# Covering a Strand-and-Helix Face: A Nanobody Against an NTF2 Family Protein

The surface covered here is a mixed one. Its middle is a stretch of β-strand carrying phenylalanine, leucine and valine side chains, with an aspartate close by. A helix lines one side, and loops rich in polar and charged residues border the rest. A binder therefore meets greasy ground and charged ground within a short distance.

The target is a bacterial nuclear transport factor 2 (NTF2) family protein, and the binder is a nanobody, a single-domain antibody fragment. All structures and binding outcomes below are computer predictions, and only experiments could confirm them.

Target sequence: MMQSNKEIAVSFLKDVSSGNVFEAYEKYASIEFKHHNLYYKGDLISLRNGMYESQQNFPHKILEVKQIIAEGDTVMTHSHVKLKQDDLGFILAHIFKIKDGKIIELWDFGQVIIENSPNENGPF

Starting binder sequence: QVQLQESGGGLVQAGDSLRLSCAASGRTLSRFSVGWFRQAPGKEREFVAGITRSTDSTHYADFVKGRFTISRDNVKNTVYLQMNSLKPEDTAVYYCAAQESPYGYFVSGAIDYWGQGTQVTVSS

The predicted pose of the binder on its target:
């Protein structure tokens, strides 16, 4: 059964946040993969290695996808990420381009969750 | 721009305590996630402890948890690493690191500003 583009994006995020970083890239990333995280070179290996280091430093990281939308080859996810169970965490969004069942391009961006925010609606 | 200066390193005996300081100039450290990394000769730089921006959530590598405490003094614009019960294995250059990214990852590739390091040597 073929996975939908939404299922691919969620499965990738769950794998990279649960200690299966190399496996996630091998299974879901295209050889054409490029990304736009401004802290790394734009190739697969550079971002994969950064994600691996993060998982080693924070093995109890929790990622929960709160919203997901897709149109054509593009998927956007809106997630709550905690480095440990009792953190407030932060907001992380990903944009995926997916072609032939593989991620070919990735963007990420986020926002810190603050205590005592004046926004009564909260981050989610 | 921020400039980070570590101090408080030195030569001590096993079981002793040291307090490292990371003083900043240029910008307020309260707007950064701040961490300590260390590098022993012949080894890769590794995460030791971090304190997140906004929430001041503290995080420790498994090998130092319970012995080290990270704290922030916004009045002095300084972050501290209190190191108790030091072991010869703690011998390393300790680097202060500041990260502007809203994610709070404490991975070496995502650090915006590094200090020059301070040597800690623990003899048996």
């Amino acid at each position: 059964m073929m996975q939908s583009n939404k299922e691919i994006a969620v499965s990738f995020l769950k794998d990279v946040s649960s200690g299966n970083v190399f496996e996630a890239y091998e299974k879901y990333a295209s050889i054409e993969f490029k990304h736009h995280n401004l802290y790394y070179k734009g190739d697969l290996i550079s971002l994969r290695n950064g994600m691996y280091e993060s998982q080693q430093n924070f093995p109890h990281k929790i990622l929960e996808v709160k919203q997901i939308i897709a149109e054509g080859d593009t998927v956007m996810t809106h997630s709550h990420v905690k480095l440990k169970q009792d953190d407030l965490g932060f907001i992380l969004a990903h944009i995926f381009k997916i072609k032939d069942g593989k991620i070919i391009e990735l963007w990420d961006f986020g926002q810190v969750i603050i205590e005592n925010s004046p926004n009564e609606n909260g981050p989610f | 721009q921020v400039q980070l200066q570590e101090s408080g390193g030195g030569l001590v005996q096993a079981g002793d305590s040291l307090r490292l300081s990371c003083a900043a100039s240029g910008r307020t450290l309260s707007r950064f996630s701040v961490g300590w990394f260390r590098q022993a000769p012949g080894k890769e730089r590794e995460f030791v402890a971090g304190i997140t921006r906004s929430t001041d959530s503290t995080h420790y590598a498994d090998f130092v948890k319970g012995r080290f405490t990270i704290s922030r003094d916004n009045v002095k614009n300084t972050v501290y690493l209190q190191m108790n019960s030091l072991k010869p294995e703690d011998t390393a250059v300790y680097y202060c690191a500041a990260q502007e990214s809203p994610y709070g990852y404490f991975v070496s590739g995502a650090i915006d500003y590094w200090g020059q390091g301070t040597q800690v040597t623990v003899s048996s």

Residues are numbered sequentially along each chain as shown, not by an antibody scheme. In the starting model, the binder's third loop (CDR3) does most of the work. Its Tyr103 lies against target Phe90, Leu92, Phe109 and Gly110, while its Phe106 sits on target Phe58. The second loop (CDR2) reaches target Leu83, Lys84, Asp87 and Leu88. Each trial makes one change to the running best, and a change is kept only if predicted binding improves.

## Trial 1: Arg53→Ala

Judge the Arg53→Ala variant: does predicted binding to the target drop?

Result: No, it is expected to hold steady, so the starting design remains the running best. Arg53, in CDR2, makes only slight contact with target Val112, and Ala53 has no lasting contact at all. Binder Val107 and Ala110 both pick up target Tyr40 in the new model. A long charged side chain that does so little probably has little to lose when it is trimmed.

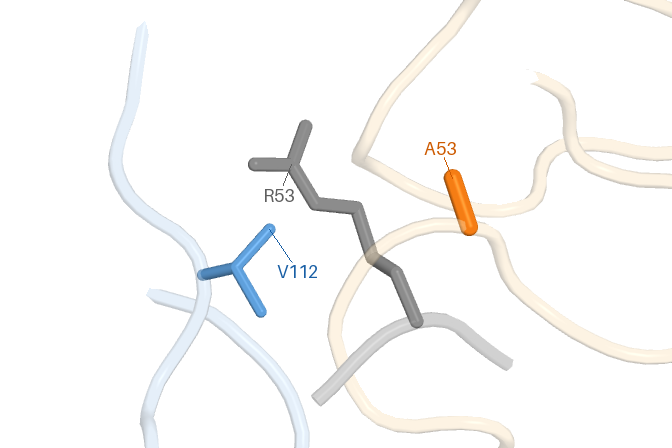
Close-up of Arg53→Ala near target Val112, with the old side chain in gray, the new one in orange and the target's residues in blue. Each close-up shows one of several predicted models, with close polar atoms joined by dashes; the text goes by what most predictions agree on, which may be fewer bonds.

## Trial 2: Gly104→Tyr

Would Gly104→Tyr leave the binder binding the target any differently from the running best?

Result: Yes, more strongly, by prediction; the change is kept and the running best now carries Tyr104. Gly104, in CDR3, has no side chain and no steady contact with the target. Tyr104 reaches target Asn37 and Asp108, lying against both and hydrogen-bonding to both. The likely reason is that a tyrosine brings a ring and a polar hydroxyl to polar ground that glycine leaves unused.

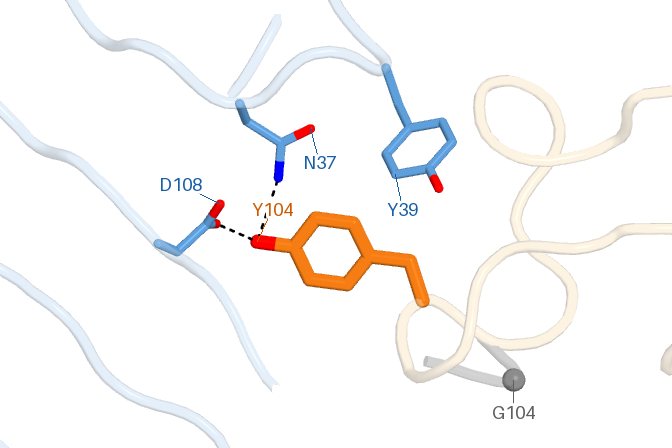
Close-up of Gly104→Tyr with target Asn37, Tyr39 and Asp108, the old binder laid onto the new pose.

## Trial 3: Thr58→Arg

What's the effect of Thr58→Arg on predicted binding to the target?

Result: Neutral. The running best keeps Thr58. This CDR2 residue holds target Lys84 through a backbone hydrogen bond, and Arg58 keeps that bond. Elsewhere, the side chain of binder Tyr103 gains a hydrogen bond to the backbone of target Gly110, with no clear benefit. Because the contact at position 58 runs through the backbone, the identity of the side chain probably matters little here.

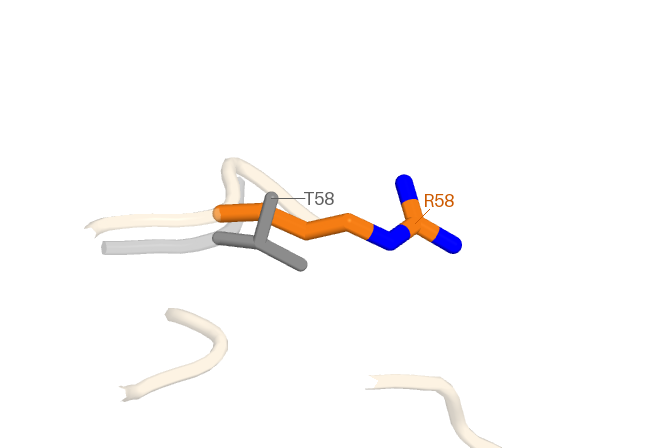
Close-up of Thr58→Arg, where no target residue is close enough to be drawn.

## Trial 4: Tyr103→Arg

If we introduced Tyr103→Arg, should we expect the binder to improve?

Result: No, expect a decline; Tyr103 stays. In the running best, this CDR3 tyrosine rests against target Phe90, Leu92, Phe109 and Gly110. Arg103 still touches the first three but loses Gly110. It also gains a salt bridge with target Asp108 and a hydrogen bond to that residue's backbone. The new charge pairing apparently doesn't repay the loss of an aromatic ring on a largely hydrophobic patch.

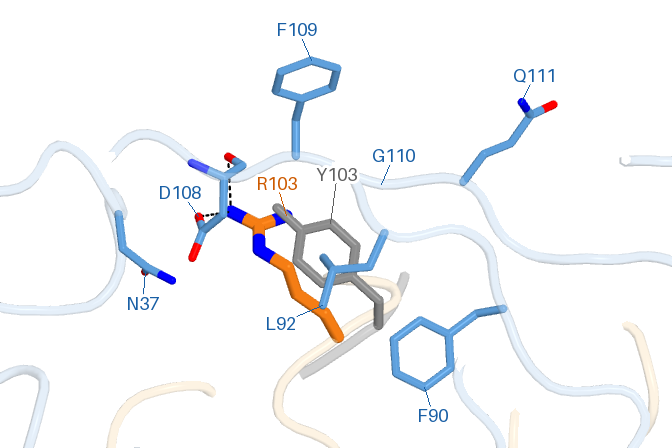
Close-up of Tyr103→Arg with target Asn37, Phe90, Leu92, Asp108, Phe109, Gly110 and Gln111.

## Trial 5: Ser108→Thr

Is the Ser108→Thr variant predicted to strengthen or weaken binding to the target?

Result: Neither; predicted binding stays about the same, and Ser108 is retained. This CDR3 serine holds target Glu53 twice, once through its backbone and once through its side chain. Thr108 preserves both hydrogen bonds and adds some direct contact with the same glutamate. Threonine is serine with one extra methyl group, so the close match in outcome probably reflects the hydroxyl they share.

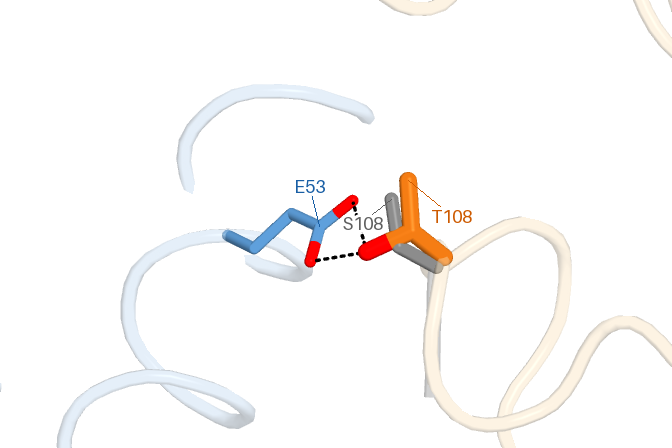
Close-up of Ser108→Thr with target Glu53.

## Trial 6: Ser54→Ala

Does the Ser54→Ala variant enhance predicted binding of the binder to the target?

Result: No, binding is expected to be unaltered, and the running best keeps Ser54. This CDR2 serine sits against target Val112 without a hydrogen bond to the target. Ala54 makes only faint contact with Val112 and Ile114. Since the hydroxyl has no polar partner on the target in the model, removing it plausibly costs little.

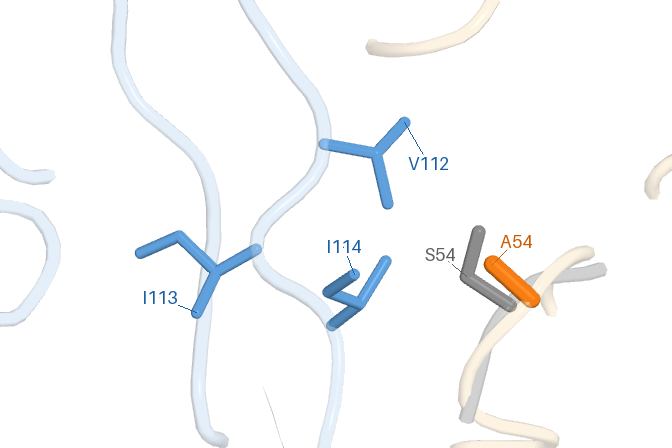
Close-up of Ser54→Ala with target Val112, Ile113 and Ile114.

## Trial 7: Thr55→Val

Judge the Thr55→Val variant: does predicted binding to the target drop?

Result: No, it holds about level, and Thr55 stays in the running best. In CDR2, Thr55 lies against target Leu88. Val55 keeps that contact and adds target Ile114, as might be expected of a more hydrophobic side chain of similar size. Meanwhile, binder Tyr104 loses its hydrogen bond to target Asn37. The gain and the loss may offset each other, though the contacts alone can't prove it.

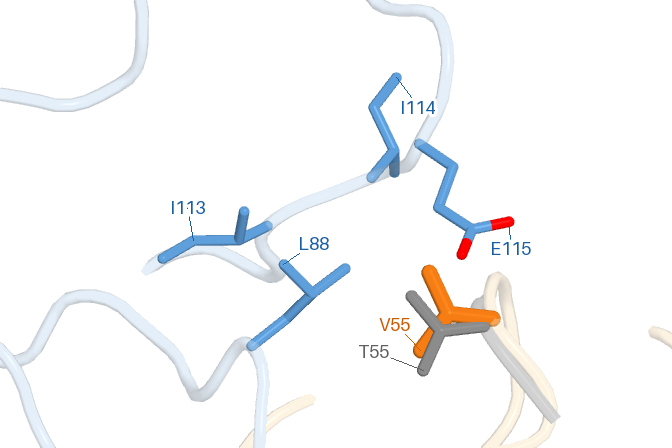
Close-up of Thr55→Val with target Leu88, Ile113, Ile114 and Glu115.

## Trial 8: Ser101→Arg

Would Ser101→Arg leave the binder binding the target any differently from the running best?

Result: No, essentially no differently, according to the prediction; Ser101 is kept. This residue, early in CDR3, touches target Tyr39, and so does Arg101. Nearby, binder Tyr103 shifts its contacts: it gains hydrogen bonds to the backbones of target Gly110 and Gln111 but no longer lies against Leu92 and Phe109. Arginine's extra length and charge find no new partner of their own, which may be why they bring no gain.

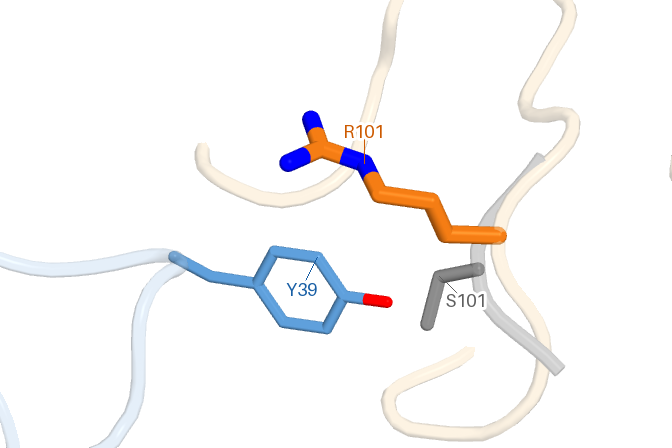
Close-up of Ser101→Arg with target Tyr39.

## Trial 9: Val107→Tyr

What's the effect of Val107→Tyr on predicted binding to the target?

Result: Negative, and by a large margin; Val107 stays. This CDR3 valine nestles against target Glu53 and Ser54, on the helix. Tyr107 keeps both and adds contact and a hydrogen bond with target Tyr40, so its own contacts look richer. Yet binder Thr55 loses target Leu88, and Tyr104 no longer lies against Asn37. A plausible reading is that the much larger side chain disturbs the fit around it.

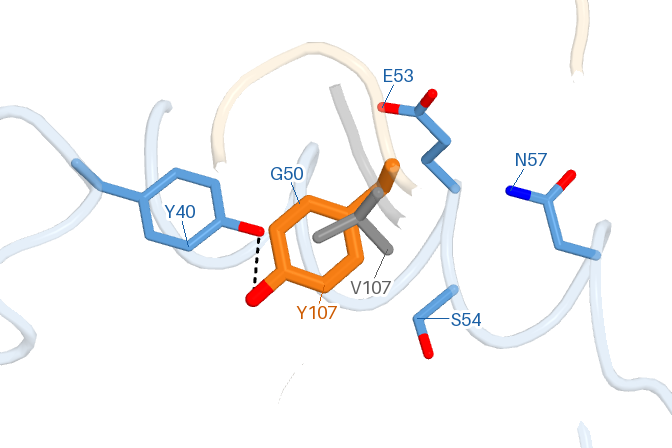
Close-up of Val107→Tyr with target Tyr40, Gly50, Glu53, Ser54 and Asn57.

## Trial 10: Phe106→Glu

If we introduced Phe106→Glu, should we expect the binder to improve?

Result: No, expect a steep decline; the running best keeps Phe106. In CDR3, Phe106 sets its ring against target Phe58, while its backbone hydrogen-bonds to target Asn57. For Glu106 the model offers no placement reliable enough to read contacts from. The likely problem is the swap of an aromatic ring for a negative charge beside a phenylalanine.

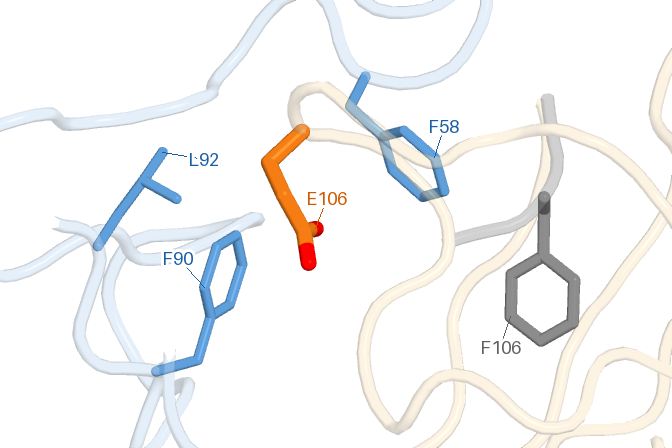
Close-up of Phe106→Glu with target Phe58, Phe90 and Leu92, the variant laid onto the earlier design's pose.

## Trial 11: His59→Trp

Is the His59→Trp variant predicted to strengthen or weaken binding to the target?

Result: Predicted to weaken it, and greatly; His59 stays. This CDR2 histidine touches target Phe58, Leu83 and Lys84. Trp59 keeps all three and adds Asp87, but its neighbors suffer: binder Thr55 loses target Leu88, and Ser57 loses its hydrogen bond to Asp87. Tryptophan is considerably bulkier than histidine, and that bulk may push nearby contacts out of place.

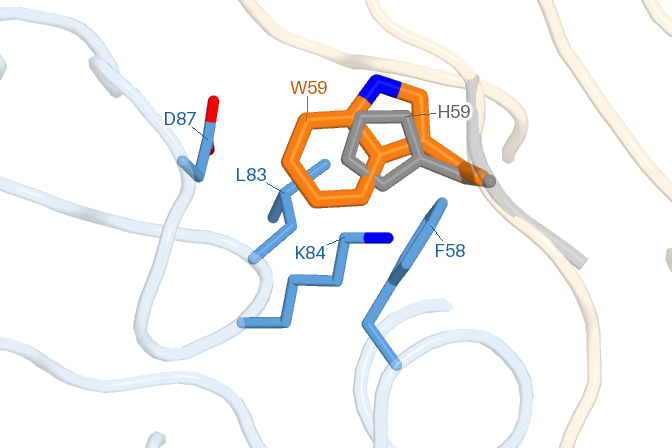
Close-up of His59→Trp with target Phe58, Leu83, Lys84 and Asp87.

## Trial 12: Phe106→Asn

Does the Phe106→Asn variant enhance predicted binding of the binder to the target?

Result: No, it is expected to reduce binding severely, so Phe106 remains. The residue being replaced is again the one resting on target Phe58. As with glutamate, the model gives Asn106 no trustworthy position. Asparagine is polar but uncharged, so negative charge can't be the whole story; the loss of the hydrophobic ring, common to both variants, is the simpler inference.

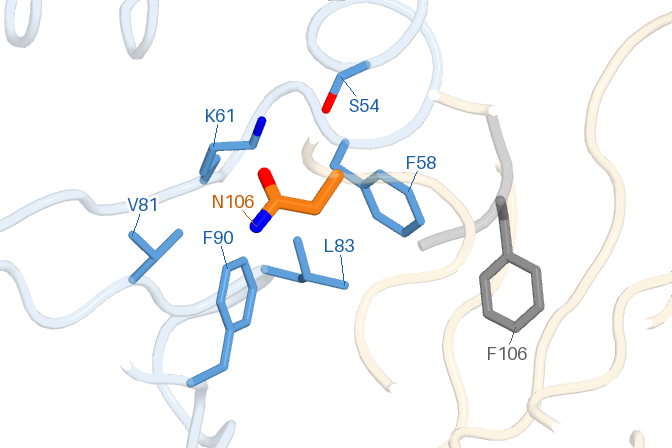
Close-up of Phe106→Asn with target Ser54, Phe58, Lys61, Val81, Leu83 and Phe90, the variant laid onto the earlier design's pose.

## Trial 13: Tyr105→Val

Judge the Tyr105→Val variant: does predicted binding to the target drop?

Result: No, it holds steady, and the running best keeps Tyr105. This CDR3 tyrosine lies against target Phe58, Leu83 and Phe90. Val105 has only glancing contact with the first two, while binder Val107 gains target Gly50. Losing so much ring contact might be expected to hurt, and the contacts don't fully explain why it doesn't.

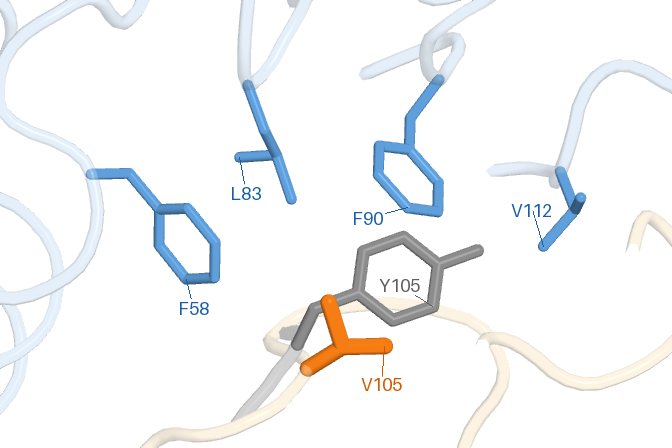
Close-up of Tyr105→Val with target Phe58, Leu83, Phe90 and Val112.

## Trial 14: Tyr103→Lys

Would Tyr103→Lys leave the binder binding the target any differently from the running best?

Result: Yes, more weakly, by prediction; Tyr103 stays. Lys103 keeps target Leu92 and Phe109 but loses Phe90 and Gly110. Like arginine in the same place, it forms a salt bridge with target Asp108 and a hydrogen bond to that residue's backbone. Binder Ser54 also gains Ile114. Again, a positive charge seems a poor trade for the aromatic ring.

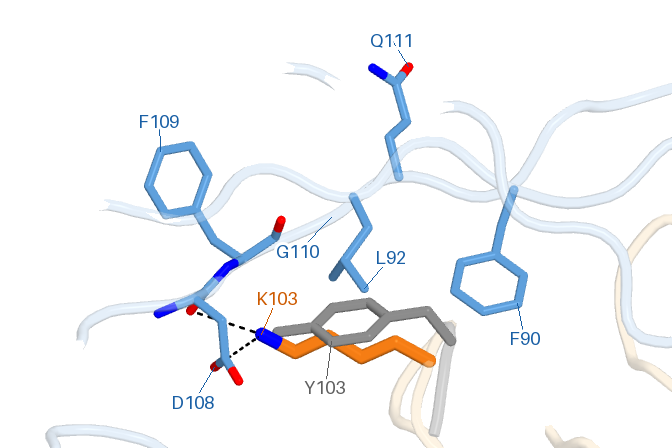
Close-up of Tyr103→Lys with target Phe90, Leu92, Asp108, Phe109, Gly110 and Gln111.

## Trial 15: Ser101→Ala

What's the effect of Ser101→Ala on predicted binding to the target?

Result: Positive; the change is kept, joining Tyr104. Ala101 still touches target Tyr39, as serine does. Around it, binder Tyr103 gains a hydrogen bond to the backbone of Gly110 but leaves Phe109, while Tyr104 gains Leu92 and gives up Asn37. These exchanges don't clearly explain the gain. One possibility is that the serine's hydroxyl, which has no hydrogen bond to the target, is better absent beside an aromatic residue.

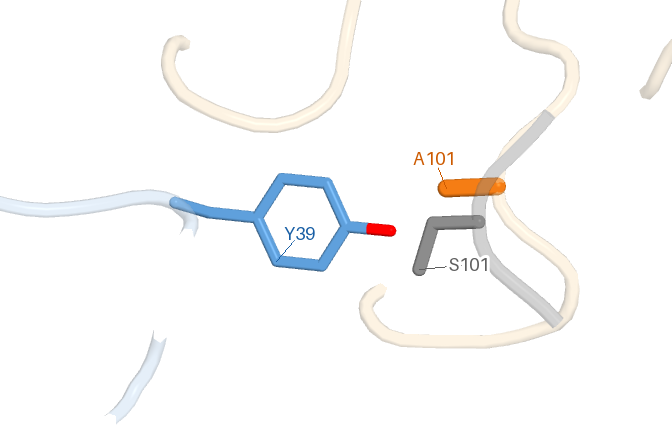
Close-up of Ser101→Ala with target Tyr39.

## The Overall Best Design

The best design carries Gly104→Tyr + Ser101→Ala and is predicted to bind far better than the starting binder. Its modelled interface earns moderate confidence.

Final binder sequence: QVQLQESGGGLVQAGDSLRLSCAASGRTLSRFSVGWFRQAPGKEREFVAGITRSTDSTHYADFVKGRFTISRDNVKNTVYLQMNSLKPEDTAVYYCAAQEAPYYYFVSGAIDYWGQGTQVTVSS

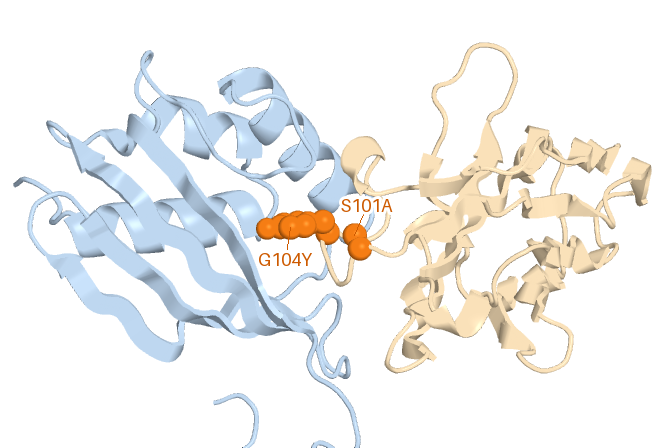
The whole final complex, with the target in pale blue, the binder in pale orange and the side chains that differ from the start as orange spheres.

## What This Target Wants from a Binder

The predictions favor an aromatic anchor at binder position 106, facing target Phe58; both polar replacements there fare very badly. They also favor tyrosine at 103, against Phe90, Leu92 and Gly110. Arginine and lysine each reach Asp108 from that position and still lose ground, so a salt bridge is no substitute for the ring.

At 104, tyrosine is favored over glycine, and its hydrogen bond to Asp108 persists in the final model. At 101, beside Tyr39, small and nonpolar alanine is favored, while arginine merely matches serine.

Bulk calls for caution at 107 and 59. Tyrosine and tryptophan, respectively, add contacts of their own there but coincide with losses nearby and much weaker predicted binding. Only one replacement is tried at each, so the size limit remains a inference.

Positions 53, 54, 55, 58, 105 and 108 tolerate the single changes tried. At 108, both versions keep the hydroxyl that bonds to Glu53, so its removal remains untested. The broader lesson is to judge a change by what it does to the whole interface, not by the contacts it adds.